Q: Which surface of the target does this nanobody cover?

A: The target is a bacterial HicB-like antitoxin domain-containing protein, and the site spans its beta strands, one face of a helix and the adjoining loops. All structures and outcomes here are computed predictions, not measurements.

Q: Here is the target: MKRIIQFHISKGDKYYTAEGVDLPVVTQGKTLDELAVNIQEAVDLHLEGENPADFDIAPNPSVLMNFELPQIHA

And the starting nanobody: EVQLVESGGGLVQPGGSLTLSCAASGFLSPSENMAWYRQAPGKKRELVAGIIYDGITLYMDSVKGRFTISRDNAKNSVYLQMNSLRAEDTAVYYCATIKVLSLAWRDPPSALWGQGTLVTVSS

Here is the predicted structure of the unmutated complex.
């Protein structure tokens, strides 16, 4: 069972976008702080009244936001 | 003050096509996602398709490959192209604004709903 739910984060024209790796969920936020709040709400909504084990998710999972930064000077 | 106005519903034969349109009147925050839900008689309302501002989509499994959602951010409009229609697609289709796209079937909190447009697929 997964103890950590992963989201892939990207930056679009105006918003950060989160796509669930482990759940069929998509949300967005104007800032990373807003996005984190929306991700938590999305996970809660998706699992409300469900058994997390049906999604291969442990009880009380944490969330990992995977954000690959745009090309940086190196 | 924002109103969602759906159009494009009607009667169609199995295998036919329809295009649903939804226009928002008034200010719609760019952070709000748009979606089509449907409700058949005696069933719960379910997400059909959703699209976020940046174009990422979600579809319920039964419509993948047959339905295509798109949006025009300049016109605050969303469209649902429905092809290869089947009798089980018969329902009232609702346009909605939502914060989160999820296939969990739950009515999203704080959603704004249109009045619905009826799609009937019958031979």
């Amino acid at each position: 069972m997964k103890r950590i739910i992963q989201f892939h984060i990207s930056k679009g024209d105006k918003y950060y976008t989160a796509e669930g790796v482990d759940l069929p969920v998509v949300t967005q936020g104007k800032t990373l702080d807003e996005l984190a709040v929306n991700i938590q709400e999305a996970v809660d909504l998706h699992l409300e009244g469900e058994n997390p084990a049906d999604f291969d998710i442990a009880p009380n999972p944490s969330v990992l936001m995977n954000f690959e930064l745009p090309q940086i000077h190196a | 003050e924002v109103q969602l106005v759906e159009s494009g519903g009607g009667l169609v034969q199995p295998g036919g096509s329809l295009t649903l349109s939804c226009a928002a009147s008034g200010f719609l925050s760019p952070s709000e996602n748009m979606a089509w839900y449907r409700q058949a008689p005696g069933k719960k309302r379910e997400l059909v398709a959703g699209i976020i501002y940046d174009g990422i989509t979600l579809y319920m499994d039964s419509v993948k490959g047959r339905f295509t959602i798109s949006r025009d951010n300049a016109k605050n409009s969303v469209y649902l192209q429905m092809n290869s229609l089947r009798a089980e697609d018969t329902a009232v289709y609702y346009c909605a604004t939502i914060k989160v796209l999820s296939l969990a079937w739950r009515d999203p909190p704080s959603a704004l709903w249109g009045q619905g447009t009826l799609v009937t697929v019958s031979s």

How are the residues numbered?

A: Sequentially along each chain, not by an antibody scheme. Residues belong to the binder unless marked as the target's. The starting design has no reliable pose, so its contacts are unknown.

Q: Is there any binding benefit from S31G/Y53H/L101V/R106Y, which alters all three CDR loops?

A: No predicted benefit, no harm, so the start remains the current lead. V101 pairs backbones with target V26, H53 rests on target Y15, G31 grazes target Q28, and Y106 finds no lasting partner.

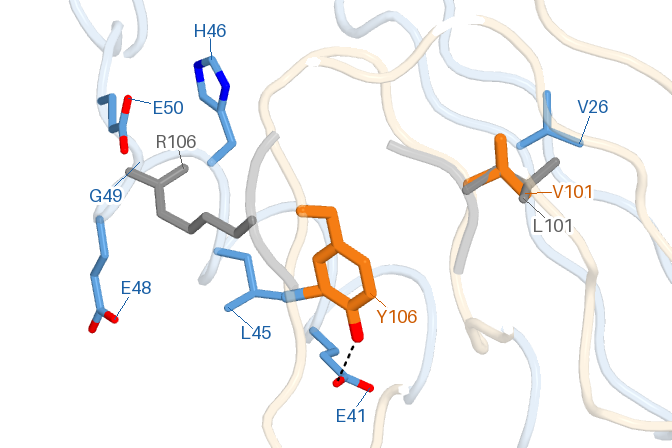
L101V/R106Y, with old side chains in gray, new ones in orange, and target residues including V26, L45 and E48 in blue. These views use one predicted model apiece and draw its polar contacts as dashes; a bond that most other predictions lack is treated as absent in the text.

Q: What does S31K/I52T/D54F/I98V, also spread over all three loops, do to the strength of the complex?

A: It is predicted to weaken it and is dropped. No dependable pose emerges to explain why.

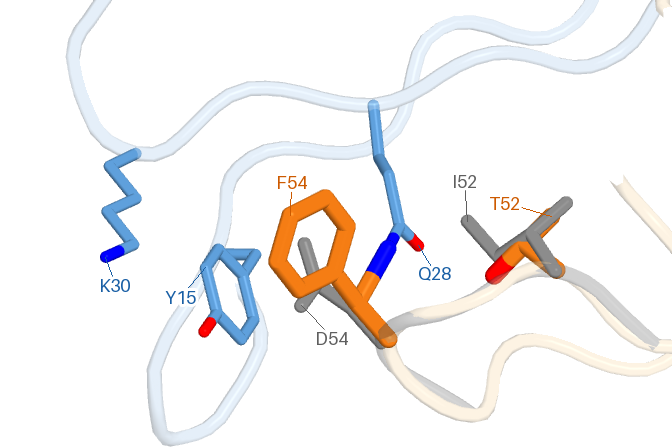
D54F/I52T near target Y15, Q28 and K30, with the old binder laid onto the new pose.

Q: Is S31N/R106S, in CDR1 and CDR3, harmful or helpful?

A: Neither, the prediction suggests. The binder's placement stays uncertain, and the current lead stands.

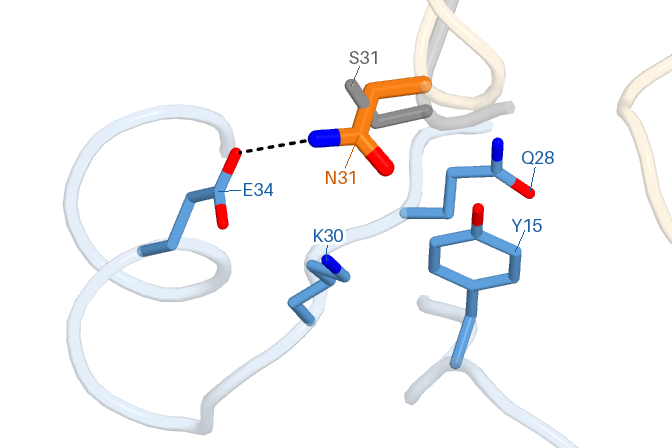
S31N with target Y15, Q28, K30 and E34.

Q: Rate Y53W/A104L, which adds bulk to CDR2 and CDR3: helps, hurts, or neutral?

A: Neutral, as computed. The larger side chains do not settle the pose, and neither is kept.

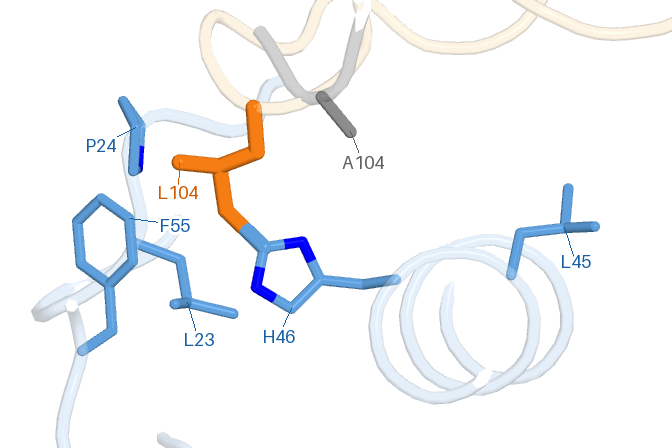
A104L with target P24, L45, H46 and F55.

Q: Any binding benefit from D54E/S110N, in CDR2 and CDR3?

A: Yes, a predicted benefit, and this variant becomes the current lead, with a defined pose. E54 lies against a target loop and hydrogen-bonds to the backbone of target D13, K14 and Y15. Glutamate's extra carbon probably lets its carboxylate reach those backbone NH groups, despite the like charge on target D13. N110 makes no steady contact, though neither mutation is tested alone.

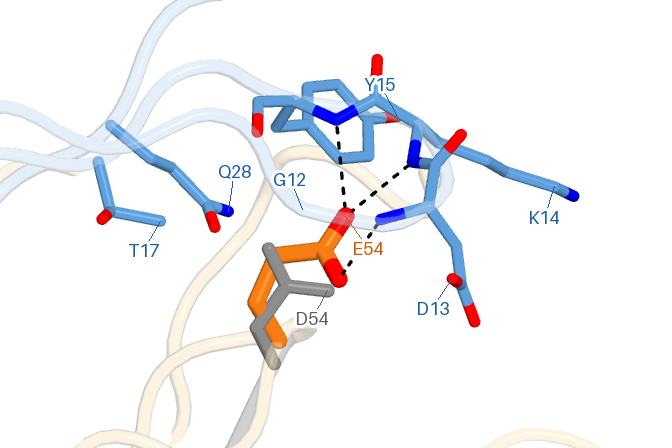
D54E with target G12, D13, K14 and Y15.

Q: Y53 now touches target K14, Y15 and Q28, and I56 touches target T17, E19 and V26. V100 meets target T27 and A42, while L101 pairs with target V26. What does Y53D/I56K/V100Y/L101W do to the complex?

A: It weakens the modelled complex and is discarded. The pose becomes uncertain again. Putting charge or bulk at these packed positions may disturb the fit, but no single mutation can be blamed.

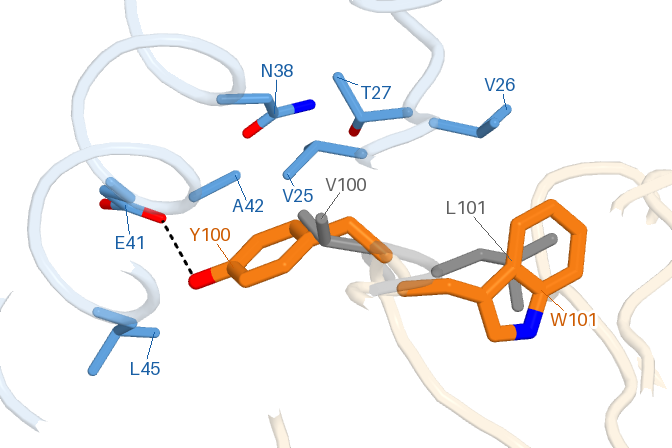
V100Y/L101W with target V26, T27, E41 and A42.

Q: P30 and Y53 lean on target Y15, E54 holds that same loop, and W105 meets target L45. Is P30S/Y53A/E54G/W105G harmful or helpful?

A: Harmful, by prediction, so the current lead stays. No clear pose survives, plausibly because so much contacting side chain disappears at once.

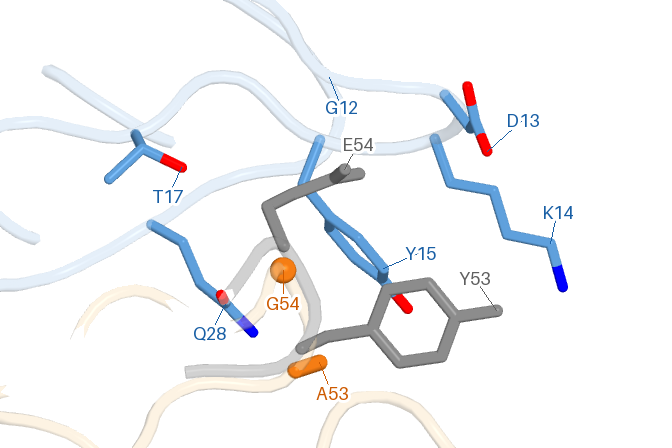
E54G/Y53A with target D13, K14, Y15 and Q28.

Q: How does P30W rate, replacing the CDR1 proline that rests on target Y15?

A: Neutral in the prediction, and it is not kept. Tryptophan retains target Y15 and also reaches target K30, but the added contact brings no evident gain.

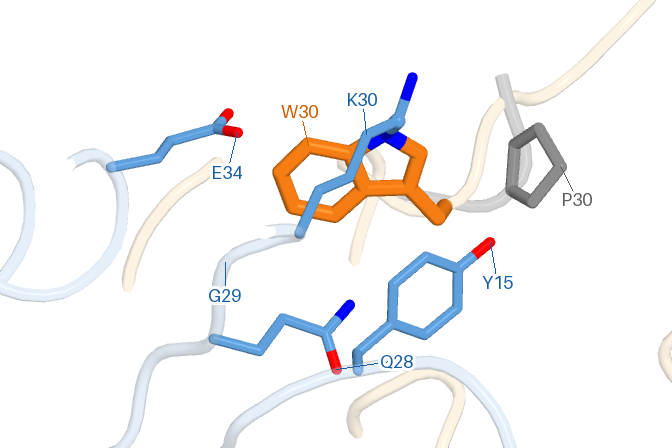
P30W with target Y15, Q28 and K30.

Q: N33, in CDR1, hydrogen-bonds to target Q28. Any benefit from N33A?

A: Yes, a predicted benefit, making this the current lead. Alanine only brushes target Q28, which gains a hydrogen bond to the backbone of P30. The smaller side chain may let that glutamine settle against CDR1, so a hydrogen bond can be worth giving up.

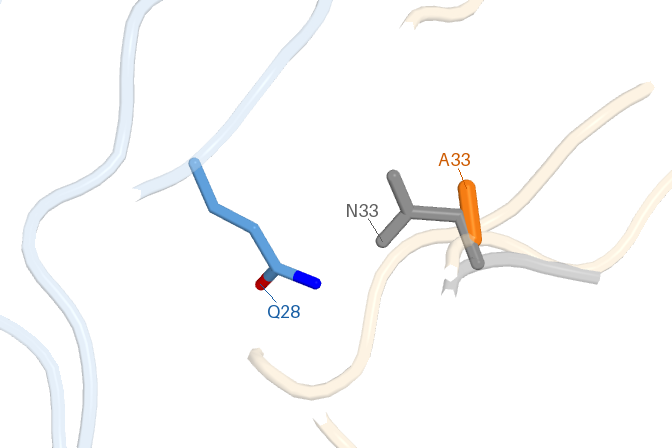
N33A with target Q28.

Q: S31 contacts target Y15 and Q28. I52 and I56 lie across the strands around target T17 and V26, and V100 meets target T27 and A42. What does S31L/I52L/I56L/V100I do to the complex?

A: It is predicted to strengthen it, and all four mutations join the current lead. L31 extends onto target G29 and K30, L52 adds target T27, and I100 adds target N38 and E41 on the helix. L56 gives up target T17. Together, these aliphatic side chains probably fill the interface more snugly.

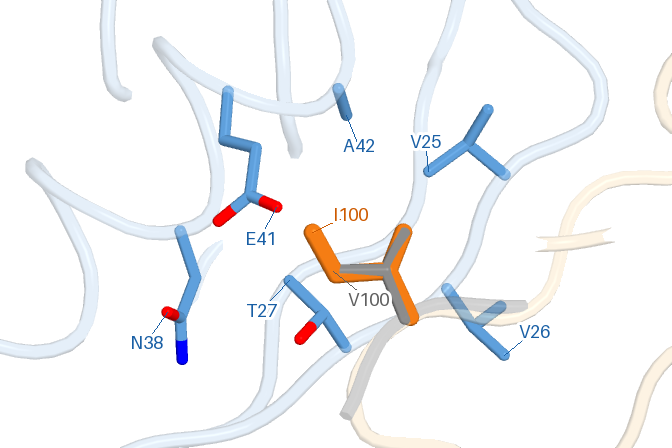
V100I with target T27, N38, E41 and A42.

Q: In CDR3, I98 has no steady partner, S102 hydrogen-bonds to target H46, A104 touches target F55, and W105 covers target A42, L45 and H46. Is I98A/S102H/A104G/W105G harmful or helpful?

A: Helpful, as modelled, and it becomes the current lead. H102 keeps the hydrogen bond while packing against target V25, L45 and H46. A98 and the glycines contribute little direct contact. R106 gains target E48, although I100 loses target T27 and N38. Histidine may take over some of tryptophan's packing while the glycines let the loop rearrange, but their shares cannot be separated.

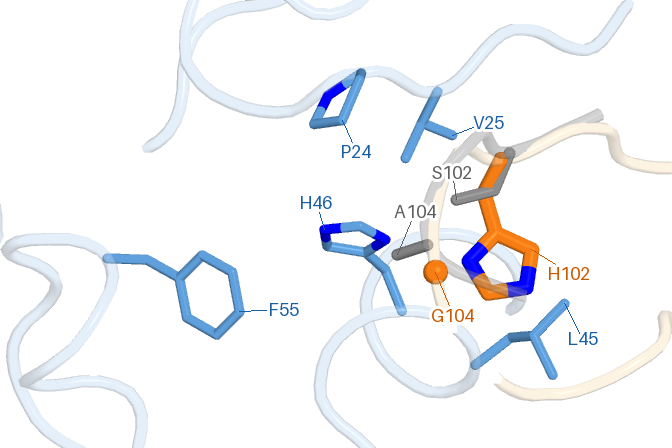
S102H/A104G with target V25, L45, H46 and F55.

Q: E54 grips the target loop's backbone, L58 rests on target P24 and V26, I100 meets target E41 and A42, and G104 grazes target H46. Rate E54T/L58M/I100W/G104L: helps, hurts, or neutral?

A: It hurts predicted binding and is dropped. W100 spreads along the helix and hydrogen-bonds to target E41, M58 adds target V25, and L104 reaches target P24. However, T54 loses the loop hydrogen bonds, and L31, L52 and H102 shed some packing. Those losses probably outweigh the gains.

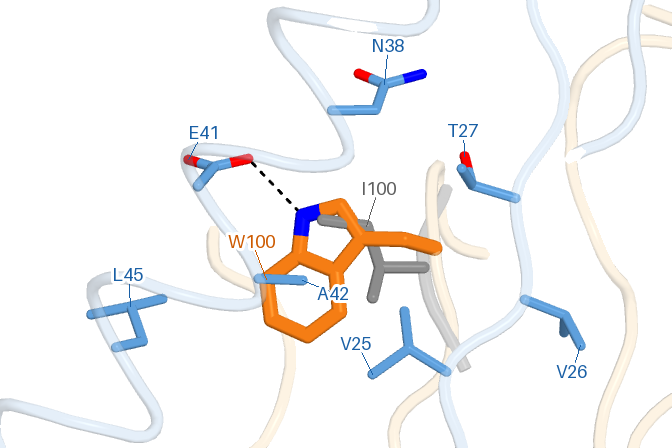
I100W with target N38, E41, A42 and L45.

Q: With E54 on that loop and H102 against target V25, L45 and H46, is there any benefit from E54F/H102S?

A: None. It is a large predicted liability, and the current lead stands. F54 touches target Y15, but its ring cannot replace the carboxylate's hydrogen bonds. S102 still bonds to target H46 but no longer packs against the helix. The variant seems to loosen two separate anchors.

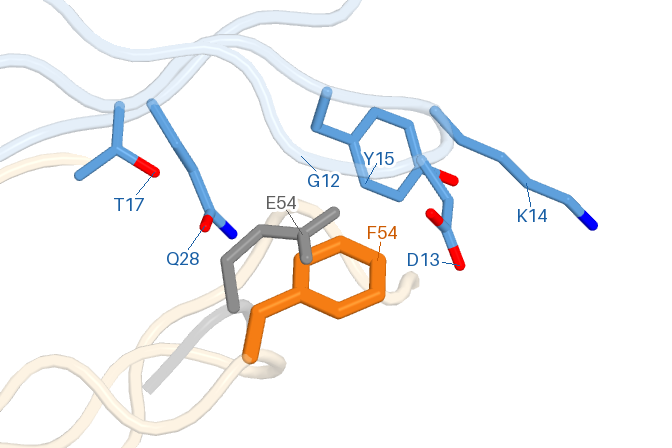
E54F with target D13, K14, Y15 and T17.

Q: E32 skims target Q28, L52 and L56 cover the strands around target V26, and H102 sits against the helix. What does E32Q/L52T/L56I/H102S do to the complex?

A: It weakens the computed complex and is not kept. Q32 remains marginal, T52 retains only target Q28, and I56 trades target V26 for target T17. S102 again loses helix packing, and L101 stops packing against target V26. Thinner nonpolar coverage is a likely cause.

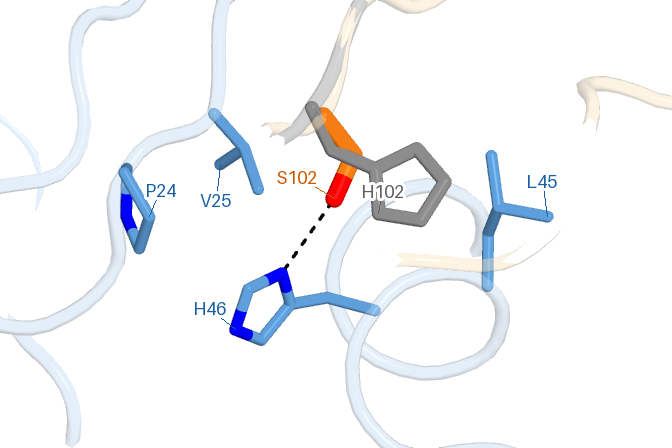
H102S with target P24, V25, L45 and H46.

Q: L52 touches target T17, V26, T27 and Q28, and H102 bonds to target H46. Is L52W/H102M harmful or helpful?

A: Very harmful, according to the prediction, so it is discarded. W52 keeps only target V26 and Q28, and M102 only target V25. The backbones of P30 and L31 also lose their bonds to target Q28. Tryptophan may be too bulky here, while methionine lacks histidine's polar ring.

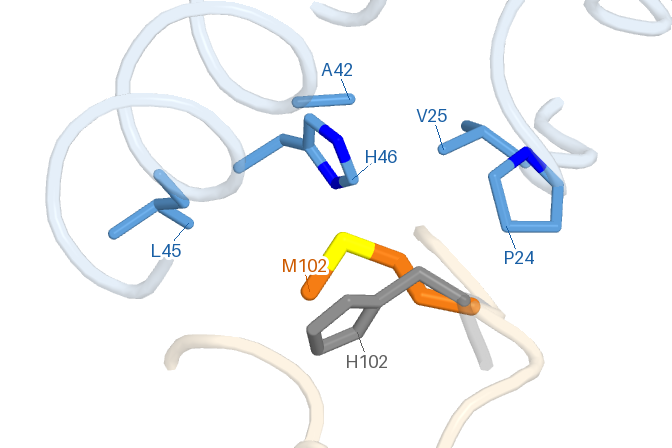
H102M with target V25, A42, L45 and H46.

Q: Y53 rests on target Y15, and L103 pairs backbones with target P24. Does Y53L/L103F help, hurt, or make no difference?

A: It is predicted to hurt, and the current lead stays. Both new residues keep those partners, so their own contacts do not explain it. P30 and L31 again lose their bonds to target Q28, which suggests an indirect shift in CDR1.

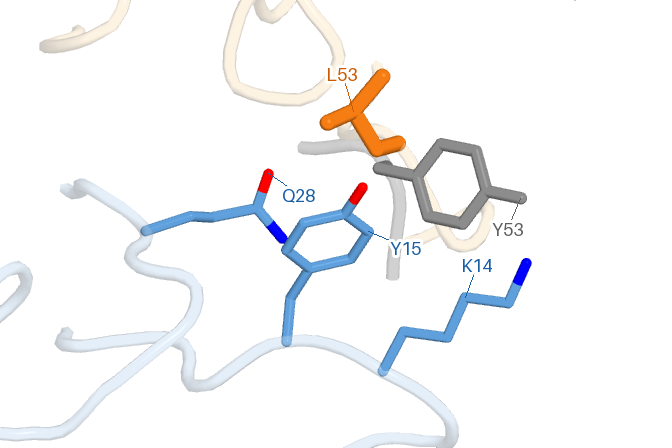
Y53L with target K14, Y15 and Q28.

Q: D107, in CDR3, only brushes target L45. Any binding benefit from D107A?

A: No benefit and no harm are expected, and it is not carried forward. A107 has no lasting contact. P108 picks up target L45 while R106 loses packing with target E48, changes that may cancel.

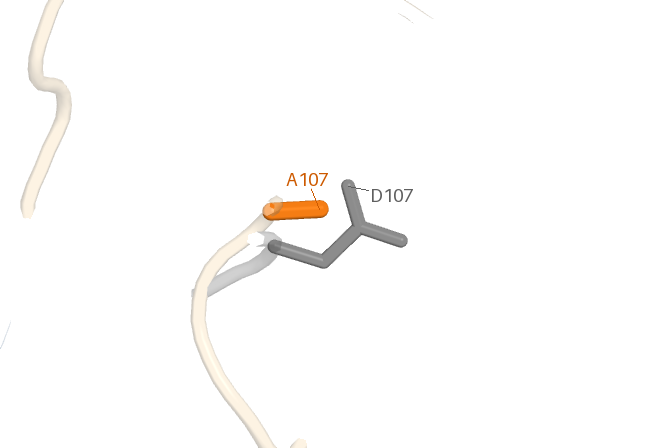
D107A, with no target residue close enough to be drawn.

Q: Which design comes out best overall?

A: The current lead, carrying S31L/N33A/I52L/D54E/I56L/I98A/V100I/S102H/A104G/W105G/S110N. It is predicted to be far better than the start, with a confidently modelled interface.

Its sequence is: EVQLVESGGGLVQPGGSLTLSCAASGFLSPLEAMAWYRQAPGKKRELVAGILYEGLTLYMDSVKGRFTISRDNAKNSVYLQMNSLRAEDTAVYYCATAKILHLGGRDPPNALWGQGTLVTVSS

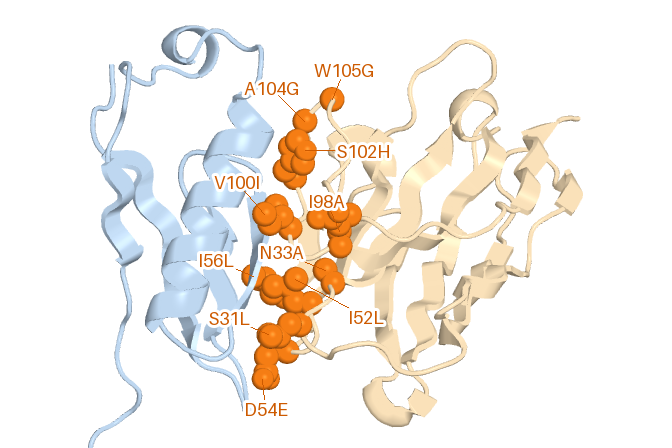
The whole final complex, with the target pale blue, the binder pale orange, and side chains that differ from the start as orange spheres.

Q: What does this target want from a binder?

A: The predictions favor nonpolar packing on the strands, flanked by hydrogen-bonding anchors. On one side, glutamate at binder position 54 reaches the backbone of target D13, K14 and Y15. On the other, histidine at binder position 102 both packs against and bonds to target H46.

Between them, leucines at binder positions 52, 56 and 58 surround target V26, while L101 and L103 pair backbones with target V26 and P24. I100 meets the helix, and K99 and R106 form salt bridges with target E41 and E48, respectively. Y53, P30 and L31 lean on target Y15, and a small A33 appears to leave room for the CDR1 backbone to engage target Q28.

The predictions disfavor variants that remove the E54 carboxylate, replace H102 with serine or methionine, put threonine or tryptophan at binder position 52, or break the CDR1 backbone bonds to target Q28. These lessons are inferred from combined mutations, since N33A is the only gain seen in isolation. Large aromatic replacements bring no predicted advantage in these variants, so fit appears to matter more than size.